Designing a small binder for Enhancer of rudimentary homolog, one swap at a time

The target is Enhancer of rudimentary homolog, a small and highly conserved protein.

Target sequence: MSHTILLVQPTKRPEGRTYTDYESVNGCMEGVCKLYEEHWKRMNPNSPSITYNISQLCDFIDDVADLSCFVYQADTQTYQPYNKDWIKEKIDMLLC

The site is a greasy patch with a charged rim. Ile5, Leu7, Tyr19, Phe70 and Tyr79 supply most of the grease, and Pro14 sits at one edge. Around them lie His3, Arg17, Asp21 and Glu23. The binder is an 87-residue minibinder that lays its first three strands across this patch.

Starting binder: SDYDIEYFYNKRYEVMIIILWDEDDDETLTFVIPFDPDEPTDGKLGDVNLNDSTVYAYLDGDDVYLFVSSDDFDLDFEFPFDPDRPR

Predicted starting complex, target first:
């Protein structure tokens, strides 16, 4: 398990920037999915269940002004940065 | 051009997240550095070497001093910090 930090900047305004941390990469990727699911629920408040495809999730990620994660590397004791493309790939692997 | 700074401290993992951005160039630099205010080493609390940049931070009294050094620039920041009230 690798400590993983997620940075989210929803718009170009830096005042909305937030961070969240997770105990693993998969936990972080599930966290990104949760962000989209909360957005989806706001846009579809009368739906009893959430249904979406990977393309819709990827479009959401592309529309966020900045999204990146930092994964702890025990061998170097440093955090490796990863961008939106990497995050999309890992989520695709997680969701199949 | 001037960089603005934002920082977050994670006490559990003893790291500081430092975000620098240049509004004119729409450029953001982010560092995650080791940061232990209770056990600073040789007057520094952490450094990290991220591809041509060195980040050095140390705590002196109630203030953190942060230095970012690369081939293209040197930046320094000073900000108040209370390890018992992280954020």
């Amino acid at each position: 398990m690798s400590h993983t930090i997620l940075l989210v900047q929803p718009t170009k305004r830096p005042e909305g920037r937030t961070y969240t941390d997770y105990e693993s990469v998969n936990g972080c990727m599930e966290g990104v999915c949760k962000l989209y699911e909360e957005h989806w629920k706001r846009m579809n408040p009368n739906s009893p269940s959430i249904t979406y495809n990977i393309s819709q999730l990827c479009d959401f990620i592309d529309d966020v002004a900045d999204l990146s994660c930092f994964v702890y590397q025990a061998d170097t004791q440093t955090y490796q940065p990863y961008n939106k493309d990497w995050i999309k790939e890992k989520i695709d692997m997680l969701l199949c | 051009s001037d960089y603005d700074i934002e920082y977050f401290y994670n006490k559990r993992y003893e790291v500081m997240i430092i975000i620098l951005w240049d509004e004119d160039d729409d450029e953001t630099l982010t560092f995650v550095i080791p940061f232990d205010p209770d056990e600073p080493t040789d007057g520094k609390l952490g450094d990290v070497n991220l591809n041509d940049s060195t980040v050095y931070a140390y705590l002196d009294g109630d203030d953190v001093y942060l230095f970012v050094s690369s081939d293209d620039f040197d930046l320094d920041f000073e900000f108040p910090f209370d390890p018992d009230r992280p954020r």

In the starting model, the binder's Phe8, Val15, Ile17, Ile19 and Val32 cover the greasy residues. Its Trp21 lies against the target's Pro14 and Arg17, while Glu6 pairs with Arg17 and Asn10 hydrogen-bonds to Asp21. All the structures and binding outcomes here are computed; nothing was measured at the bench. Each design is compared with the parent, meaning the best design so far.

Problem: The first design combines Glu6 to Asp with Glu27 to Leu. Glu6, on strand 1, forms a salt bridge with the target's Arg17. Glu27, on strand 3, has no steady contact with the target. Before I put this pair on the order sheet, tell me: does it hurt binding?

Solution: No, it is predicted to help, and both swaps carry forward. Asp6 keeps the salt bridge, Leu27 still touches nothing steadily, and the binder's Asn10 adds a hydrogen bond to the target's Tyr19. The shorter acid may suit this spot better, but the pair can't be separated.

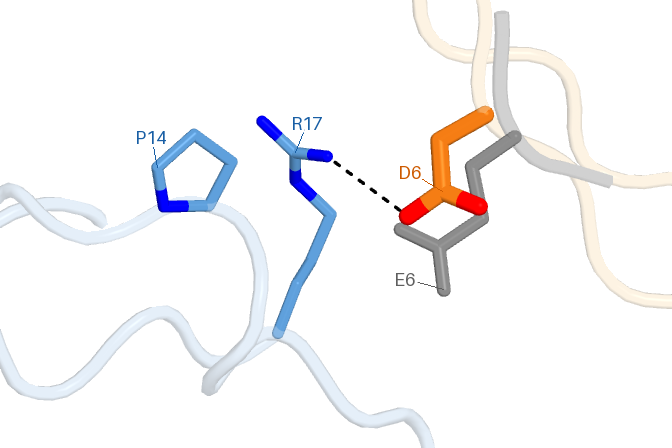
Glu6 to Asp, with the old side chain in gray, the new one in orange, and the target's Pro14 and Arg17 in blue. The close-ups each come from a single predicted structure, whose polar contacts are dashed; the text follows the consensus of the predictions, so the two can differ.

Problem: Next come Asp6 to Glu and Tyr13 to Phe. Asp6 holds the target's Arg17, and Tyr13, on a loop, rests against the target's His3. How does this design stack up against the parent?

Solution: Far behind it, by prediction, so the parent stays. Glu6 still pairs with Arg17, and Phe13 reaches His3, Ile5 and Asp21. But the binder's Phe8 loses Arg17 and Thr18, and Val32 loses Ile5. Phe13 also lacks tyrosine's hydroxyl, which may matter beside polar neighbors.

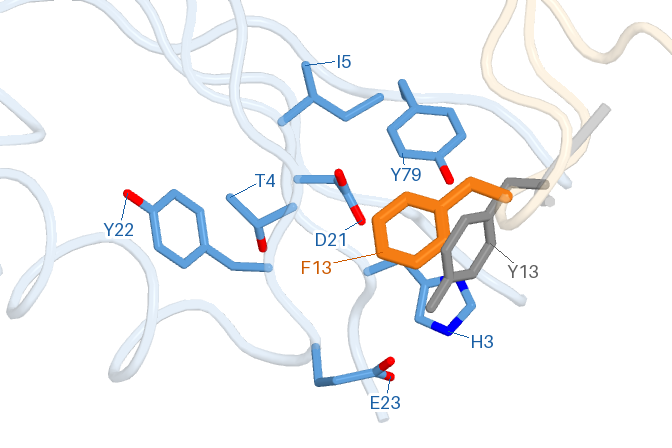
Tyr13 to Phe, near the target's His3, Ile5 and Asp21.

Problem: This design pairs Asp6 to Tyr with Tyr13 to Asn. The parent has Asp6 on the target's Arg17 and Tyr13 against His3. Give a verdict: tighter, looser, or same?

Solution: Looser, the model expects, and the parent is kept. The whole binder sits differently. Tyr6 now lies on the target's Leu7 and Phe70, and Asn13 holds nothing steadily. Tyr6 carries no negative charge to offer Arg17, which may be part of the cost.

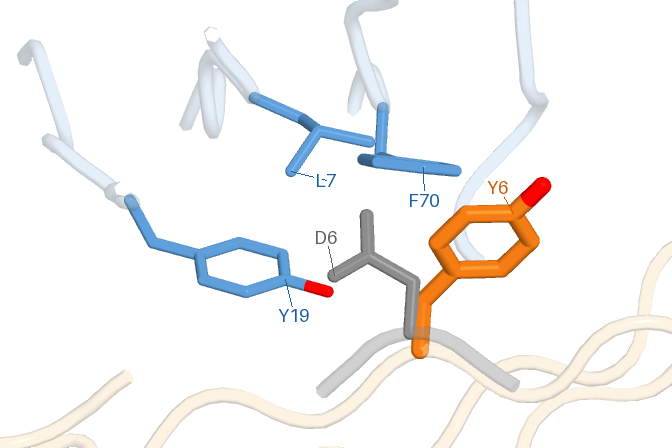
Asp6 to Tyr, with the old binder laid onto the new pose, near the target's Leu7, Tyr19 and Phe70.

Problem: Now try Tyr13 to Ile with Val32 to Ile. Tyr13 touches the target's His3, while Val32, on strand 3, nestles against Ile5, Phe70 and Tyr79. Which binds the target more tightly, this design or the parent?

Solution: The parent does, according to the prediction. Ile13 trades His3 for Ile5, and Ile32 keeps all three of its neighbors. Elsewhere Arg12 gains a salt bridge with the target's Asp21 and Val48 meets Thr78, but Phe8 loses Thr18. Ile13 gives up both the ring and the hydroxyl of tyrosine, a plausible handicap.

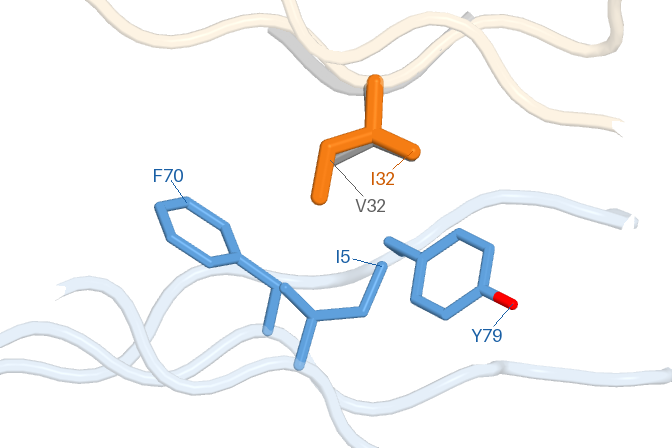
Val32 to Ile, beside the target's Ile5, Phe70 and Tyr79.

Problem: Here the swaps are Asp6 to Glu and Trp21 to Phe. Asp6 pairs with the target's Arg17, and Trp21, on strand 2, covers Pro14 and Arg17. Quick sanity check: gain, loss, or wash?

Solution: A large predicted loss, so neither swap is adopted. Phe21 still covers Pro14 and Arg17, but Glu6 now only grazes them, and the binder's Phe8 loses Arg17 and Thr18. Ile17 picks up Leu7. Phenylalanine's smaller ring may cover this edge less well, though Glu6 could share the blame.

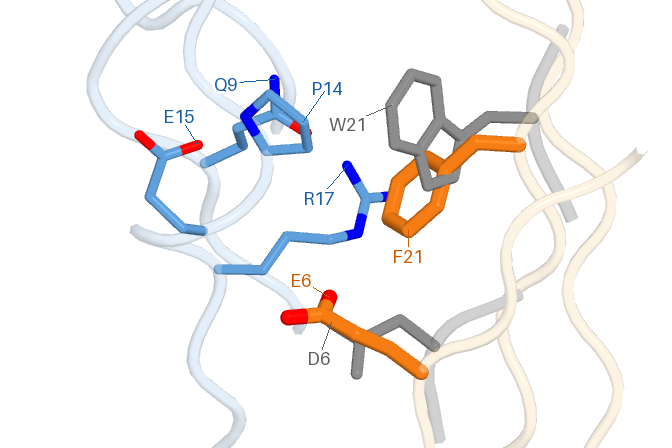
Trp21 to Phe and Asp6 to Glu, near the target's Pro14, Glu15 and Arg17.

Problem: The pair is Asp6 to Ser and Asn10 to Gly. Asp6 forms the salt bridge with the target's Arg17, and Asn10, on strand 1, hydrogen-bonds to Tyr19 and Asp21. What happens to binding?

Solution: It probably deteriorates, and the parent remains. Ser6 has only a faint brush with Arg17, and Gly10 only a faint one with Tyr19, though Tyr13 now reaches Asp21. The likely reason is that serine has no charge and glycine has no side chain to bond with.

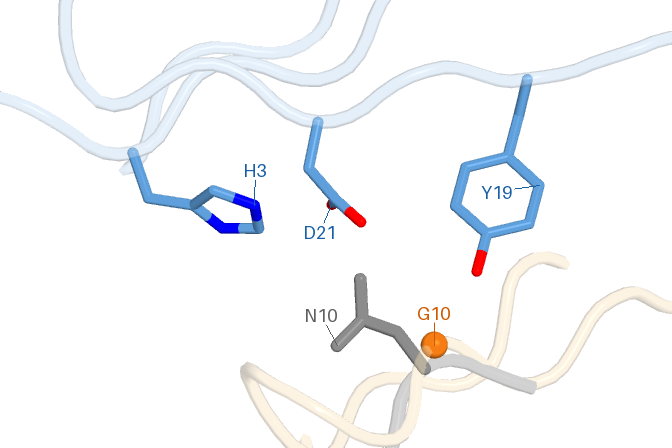
Asn10 to Gly, near the target's His3, Tyr19 and Asp21.

Problem: Consider Asp6 to Lys together with Ile17 to Gly. Asp6 pairs with the target's Arg17, and Ile17, on strand 2, fills space against Ile5 and Tyr19. Does the pair hurt predicted binding?

Solution: Yes, badly, in the model's view, so both swaps are dropped. The binder shifts. Lys6 hydrogen-bonds to the target's backbone at Glu15 and Arg17, while Gly17 just grazes Tyr19. Phe8 trades Arg17 and Thr18 for Asp21, and Asn10 loses its bond to Tyr19. A lysine facing an arginine, plus a missing greasy side chain, may explain the drop.

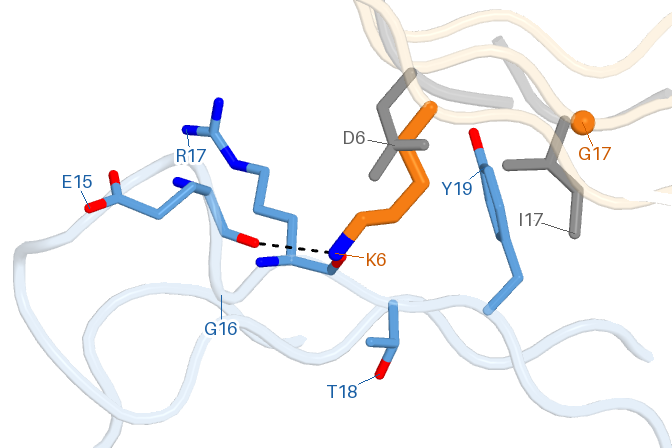
Asp6 to Lys and Ile17 to Gly, with the old binder laid onto the new pose, near the target's Glu15, Arg17 and Tyr19.

Problem: Next are Tyr9 to Phe and Ile17 to Glu. Tyr9, on strand 1, makes only slight contact with the target's Tyr19, whereas Ile17 is pressed against Ile5 and Tyr19. How does this design compare with the parent?

Solution: It is predicted to be far behind, and the parent holds its place. The model can't place this binder with any certainty, so there are no new contacts to trust. A charged Glu17 probably sits poorly against greasy Ile5.

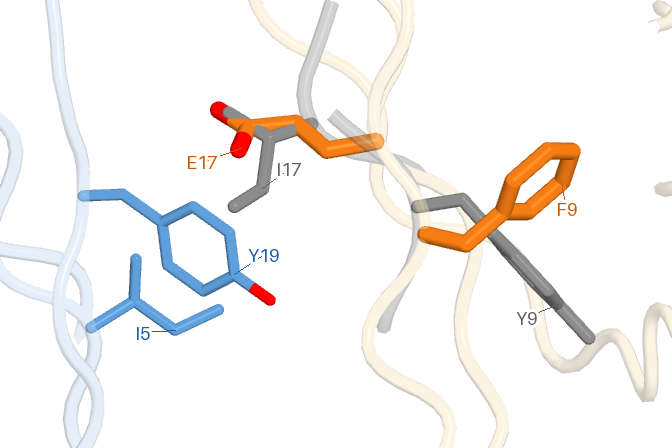
Ile17 to Glu and Tyr9 to Phe, laid onto the earlier design's pose, near the target's Ile5 and Tyr19.

Problem: This one joins Tyr13 to Asn with Ile19 to Tyr. Tyr13 touches the target's His3, and Ile19, on strand 2, lies on Leu7 and Arg17. Tighter, looser, or same?

Solution: Much looser, by prediction, so the parent is unchanged. Again the binding pose is too uncertain to read contacts from. Tyrosine is much bulkier than isoleucine and may not fit at 19, but the change at 13 came along with it.

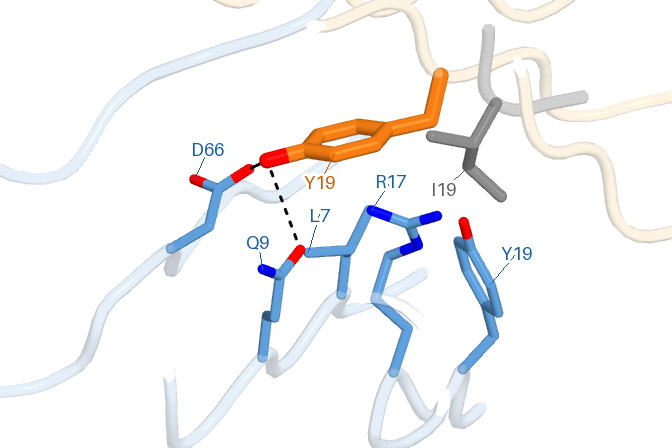
Ile19 to Tyr, near the target's Leu7, Arg17 and Tyr19.

Problem: Now Asn10 to Asp arrives with Thr30 to Ser. Asn10 hydrogen-bonds to the target's Tyr19 and Asp21, and Thr30, on strand 3, rests on Phe70. Which is the tighter binder, this design or the parent?

Solution: This design, the model predicts, so Asp10 and Ser30 both join the parent. Asp10 keeps Tyr19 but puts a like charge near the target's Asp21. Ser30 stays on Phe70, and Arg12 gains a salt bridge with Asp21. That new salt bridge may offset the repulsion, but the pair leaves the credit open.

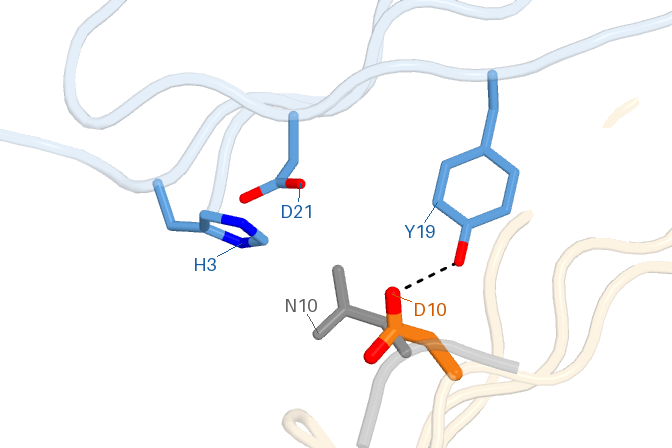
Asn10 to Asp, near the target's His3, Tyr19 and Asp21.

Problem: The next pair is Phe8 to His and Leu50 to Ser. Phe8, on strand 1, touches the target's Leu7, Arg17, Thr18 and Tyr19. Leu50, on strand 4, sits against Pro81. Gain, loss, or wash?

Solution: A heavy loss is predicted, and neither swap is kept. The model finds no placement it trusts, so the new contacts are unknown. Both changes replace greasy side chains with more polar ones, a likely weakness at a greasy site.

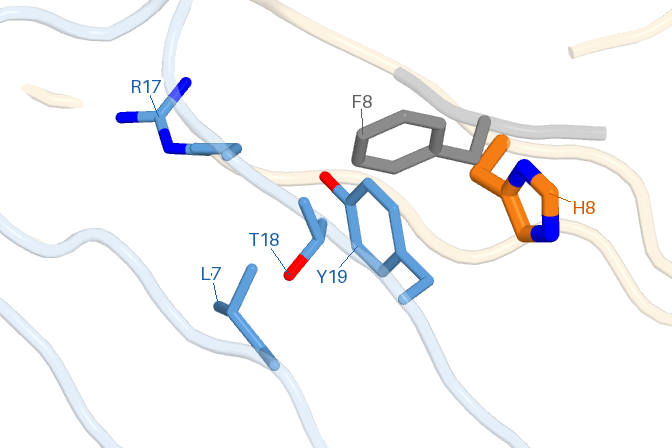
Phe8 to His, near the target's Leu7, Arg17, Thr18 and Tyr19.

Problem: What happens to binding when the binder carries Asp6 to Ile and Asp26 to Ser? Asp6 holds the target's Arg17, while Asp26, on a loop, has only passing contact with Lys12.

Solution: Binding probably deteriorates sharply, so the parent stands. The pose is once more too doubtful to interpret. Both swaps remove a negative charge near a positive target residue, and the one at Asp6 had the firmer partner to lose.

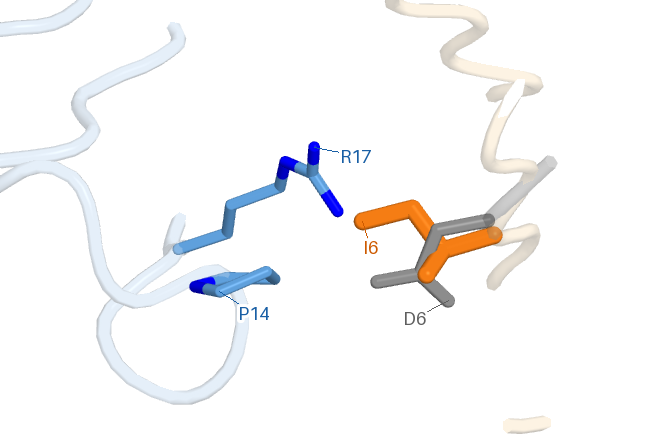
Asp6 to Ile, laid onto the earlier design's pose, near the target's Pro14 and Arg17.

Problem: Here Asp10 goes back to Asn, alongside Leu45 to Val. Asp10 bonds to the target's Tyr19 but crowds the like-charged Asp21. Leu45, on strand 4, has no steady target contact. Does this design hurt binding?

Solution: No, it is predicted to help, and Asn10 and Val45 enter the parent. Asn10 hydrogen-bonds to both Tyr19 and Asp21 again, while the salt bridge from Arg12 disappears. Removing the charge clash is a reasonable explanation, though Val45 may contribute in ways the contacts don't show.

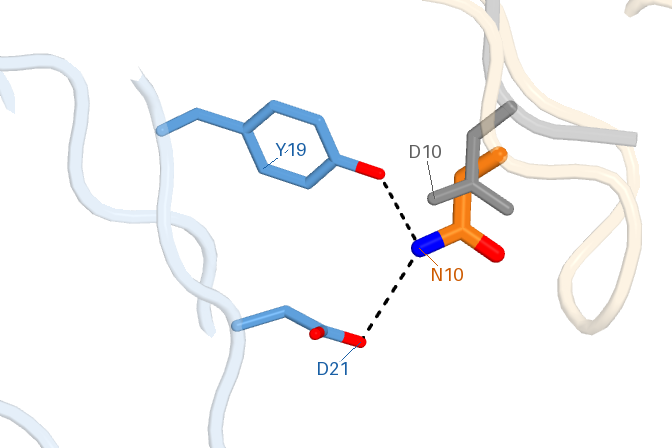
Asp10 to Asn, near the target's Tyr19 and Asp21.

Problem: Try Tyr13 to Trp with Ser30 to Thr. Tyr13 rests on the target's His3, and Ser30 on Phe70. How does the result stack up against the parent?

Solution: Behind it, by the model's reckoning, so the parent stays. Trp13 still covers His3 and adds hydrogen bonds to His3 and Asp21, and Thr30 remains on Phe70. The contacts look richer, so they don't explain the loss; tryptophan's extra bulk is one possibility.

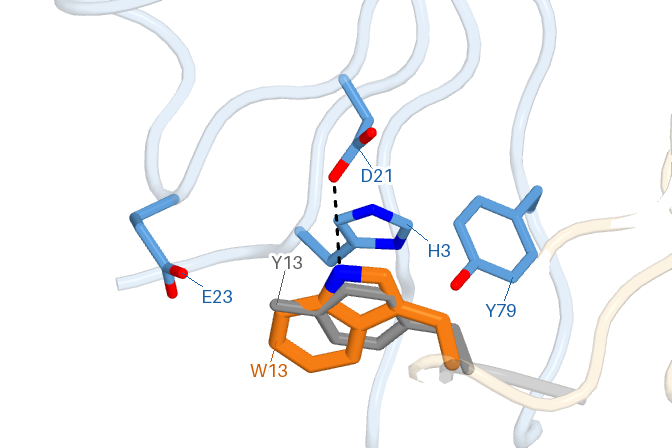
Tyr13 to Trp, near the target's His3, Asp21 and Glu23.

Problem: Ser30 to Thr returns, this time with Phe73 to Gln. Ser30 lies on the target's Phe70, and Phe73, on strand 7, makes no steady contact with the target. What is the verdict?

Solution: Looser, as predicted, and both swaps are left out. Thr30 still lies on Phe70 and Gln73 still touches nothing steadily. The contacts give no reason for the drop.

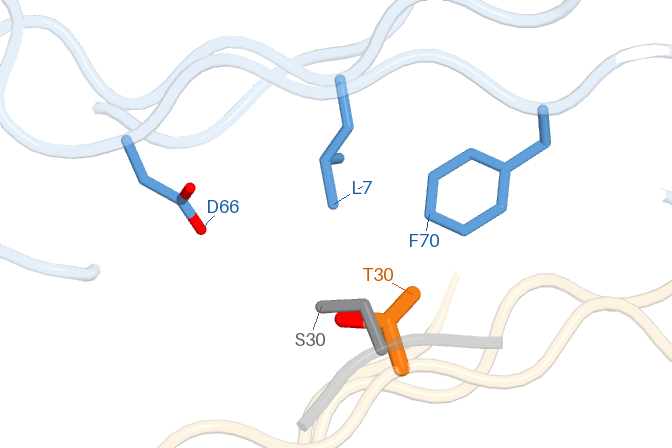
Ser30 to Thr, near the target's Leu7, Asp66 and Phe70.

Problem: Finally, compare the parent with a design carrying Tyr9 to Ile and Val32 to Ile. Tyr9 only skims the target's Tyr19, and Val32 covers Ile5, Phe70 and Tyr79. Which is tighter?

Solution: The parent, the model predicts. Ile9 still skims Tyr19 and Ile32 keeps its three neighbors, but Asn10 gives up its hydrogen bond to Asp21 for packing against Tyr19. That lost polar contact may be part of the cost.

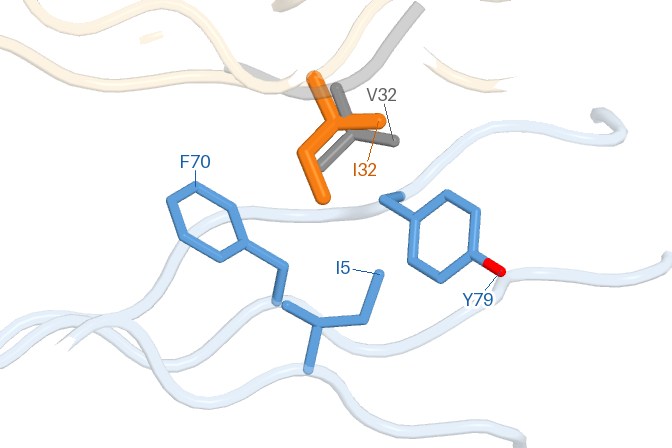
Val32 to Ile, beside the target's Ile5, Phe70 and Tyr79.

The best design is therefore the parent from that last comparison. It differs from the start by Glu6 to Asp, Glu27 to Leu, Thr30 to Ser and Leu45 to Val, and it is predicted to bind far better than the start.

Final binder: SDYDIDYFYNKRYEVMIIILWDEDDDLTLSFVIPFDPDEPTDGKVGDVNLNDSTVYAYLDGDDVYLFVSSDDFDLDFEFPFDPDRPR

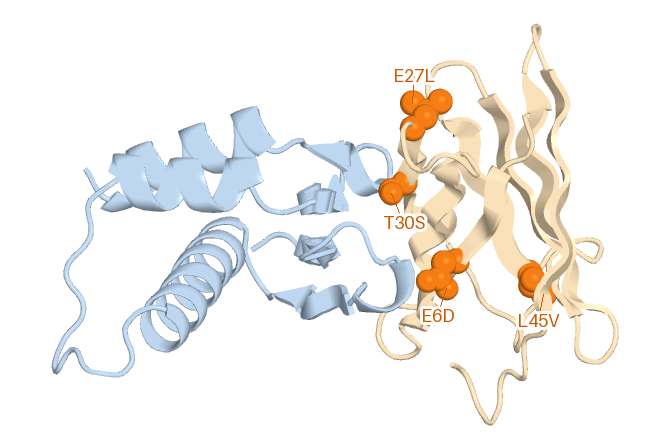
The whole final complex, with the target in pale blue, the binder in pale orange, and the side chains that differ from the start as orange spheres.

So what does this target want from a binder? The predictions favor a greasy center with a few well-placed polar contacts. Because the swaps came in pairs, these lessons are leanings rather than proofs.

At position 6, facing the target's Arg17, they favor a short acid. Asp does best, while Glu, Ser, Tyr, Lys and Ile appear only in weaker designs. Glu can keep the salt bridge and still lose, so charge alone isn't enough.

At position 10, Asn suits the target's Tyr19 and Asp21. Asp came in with one gain and went out with another, so its own effect is unclear, but it does bring a like charge close to Asp21. Gly gives up the side chain altogether.

Phe8, Ile17 and Ile19 cover the greasy middle, and Trp21 covers Pro14 and Arg17. Every design that changed one of these fell far behind. It seems wise to avoid polar or charged replacements at 8 and 17, an empty Gly at 17, extra bulk at 19 and a smaller ring at 21.

Tyr13 is favored beside His3: Phe, Asn, Ile and Trp all appear in losing pairs, even where contacts increased. Val32 looks better than Ile, and Ser30 better than Thr, though the contacts hardly distinguish them. That is a useful caution: more contacts, or the same ones, don't guarantee a better predicted binder.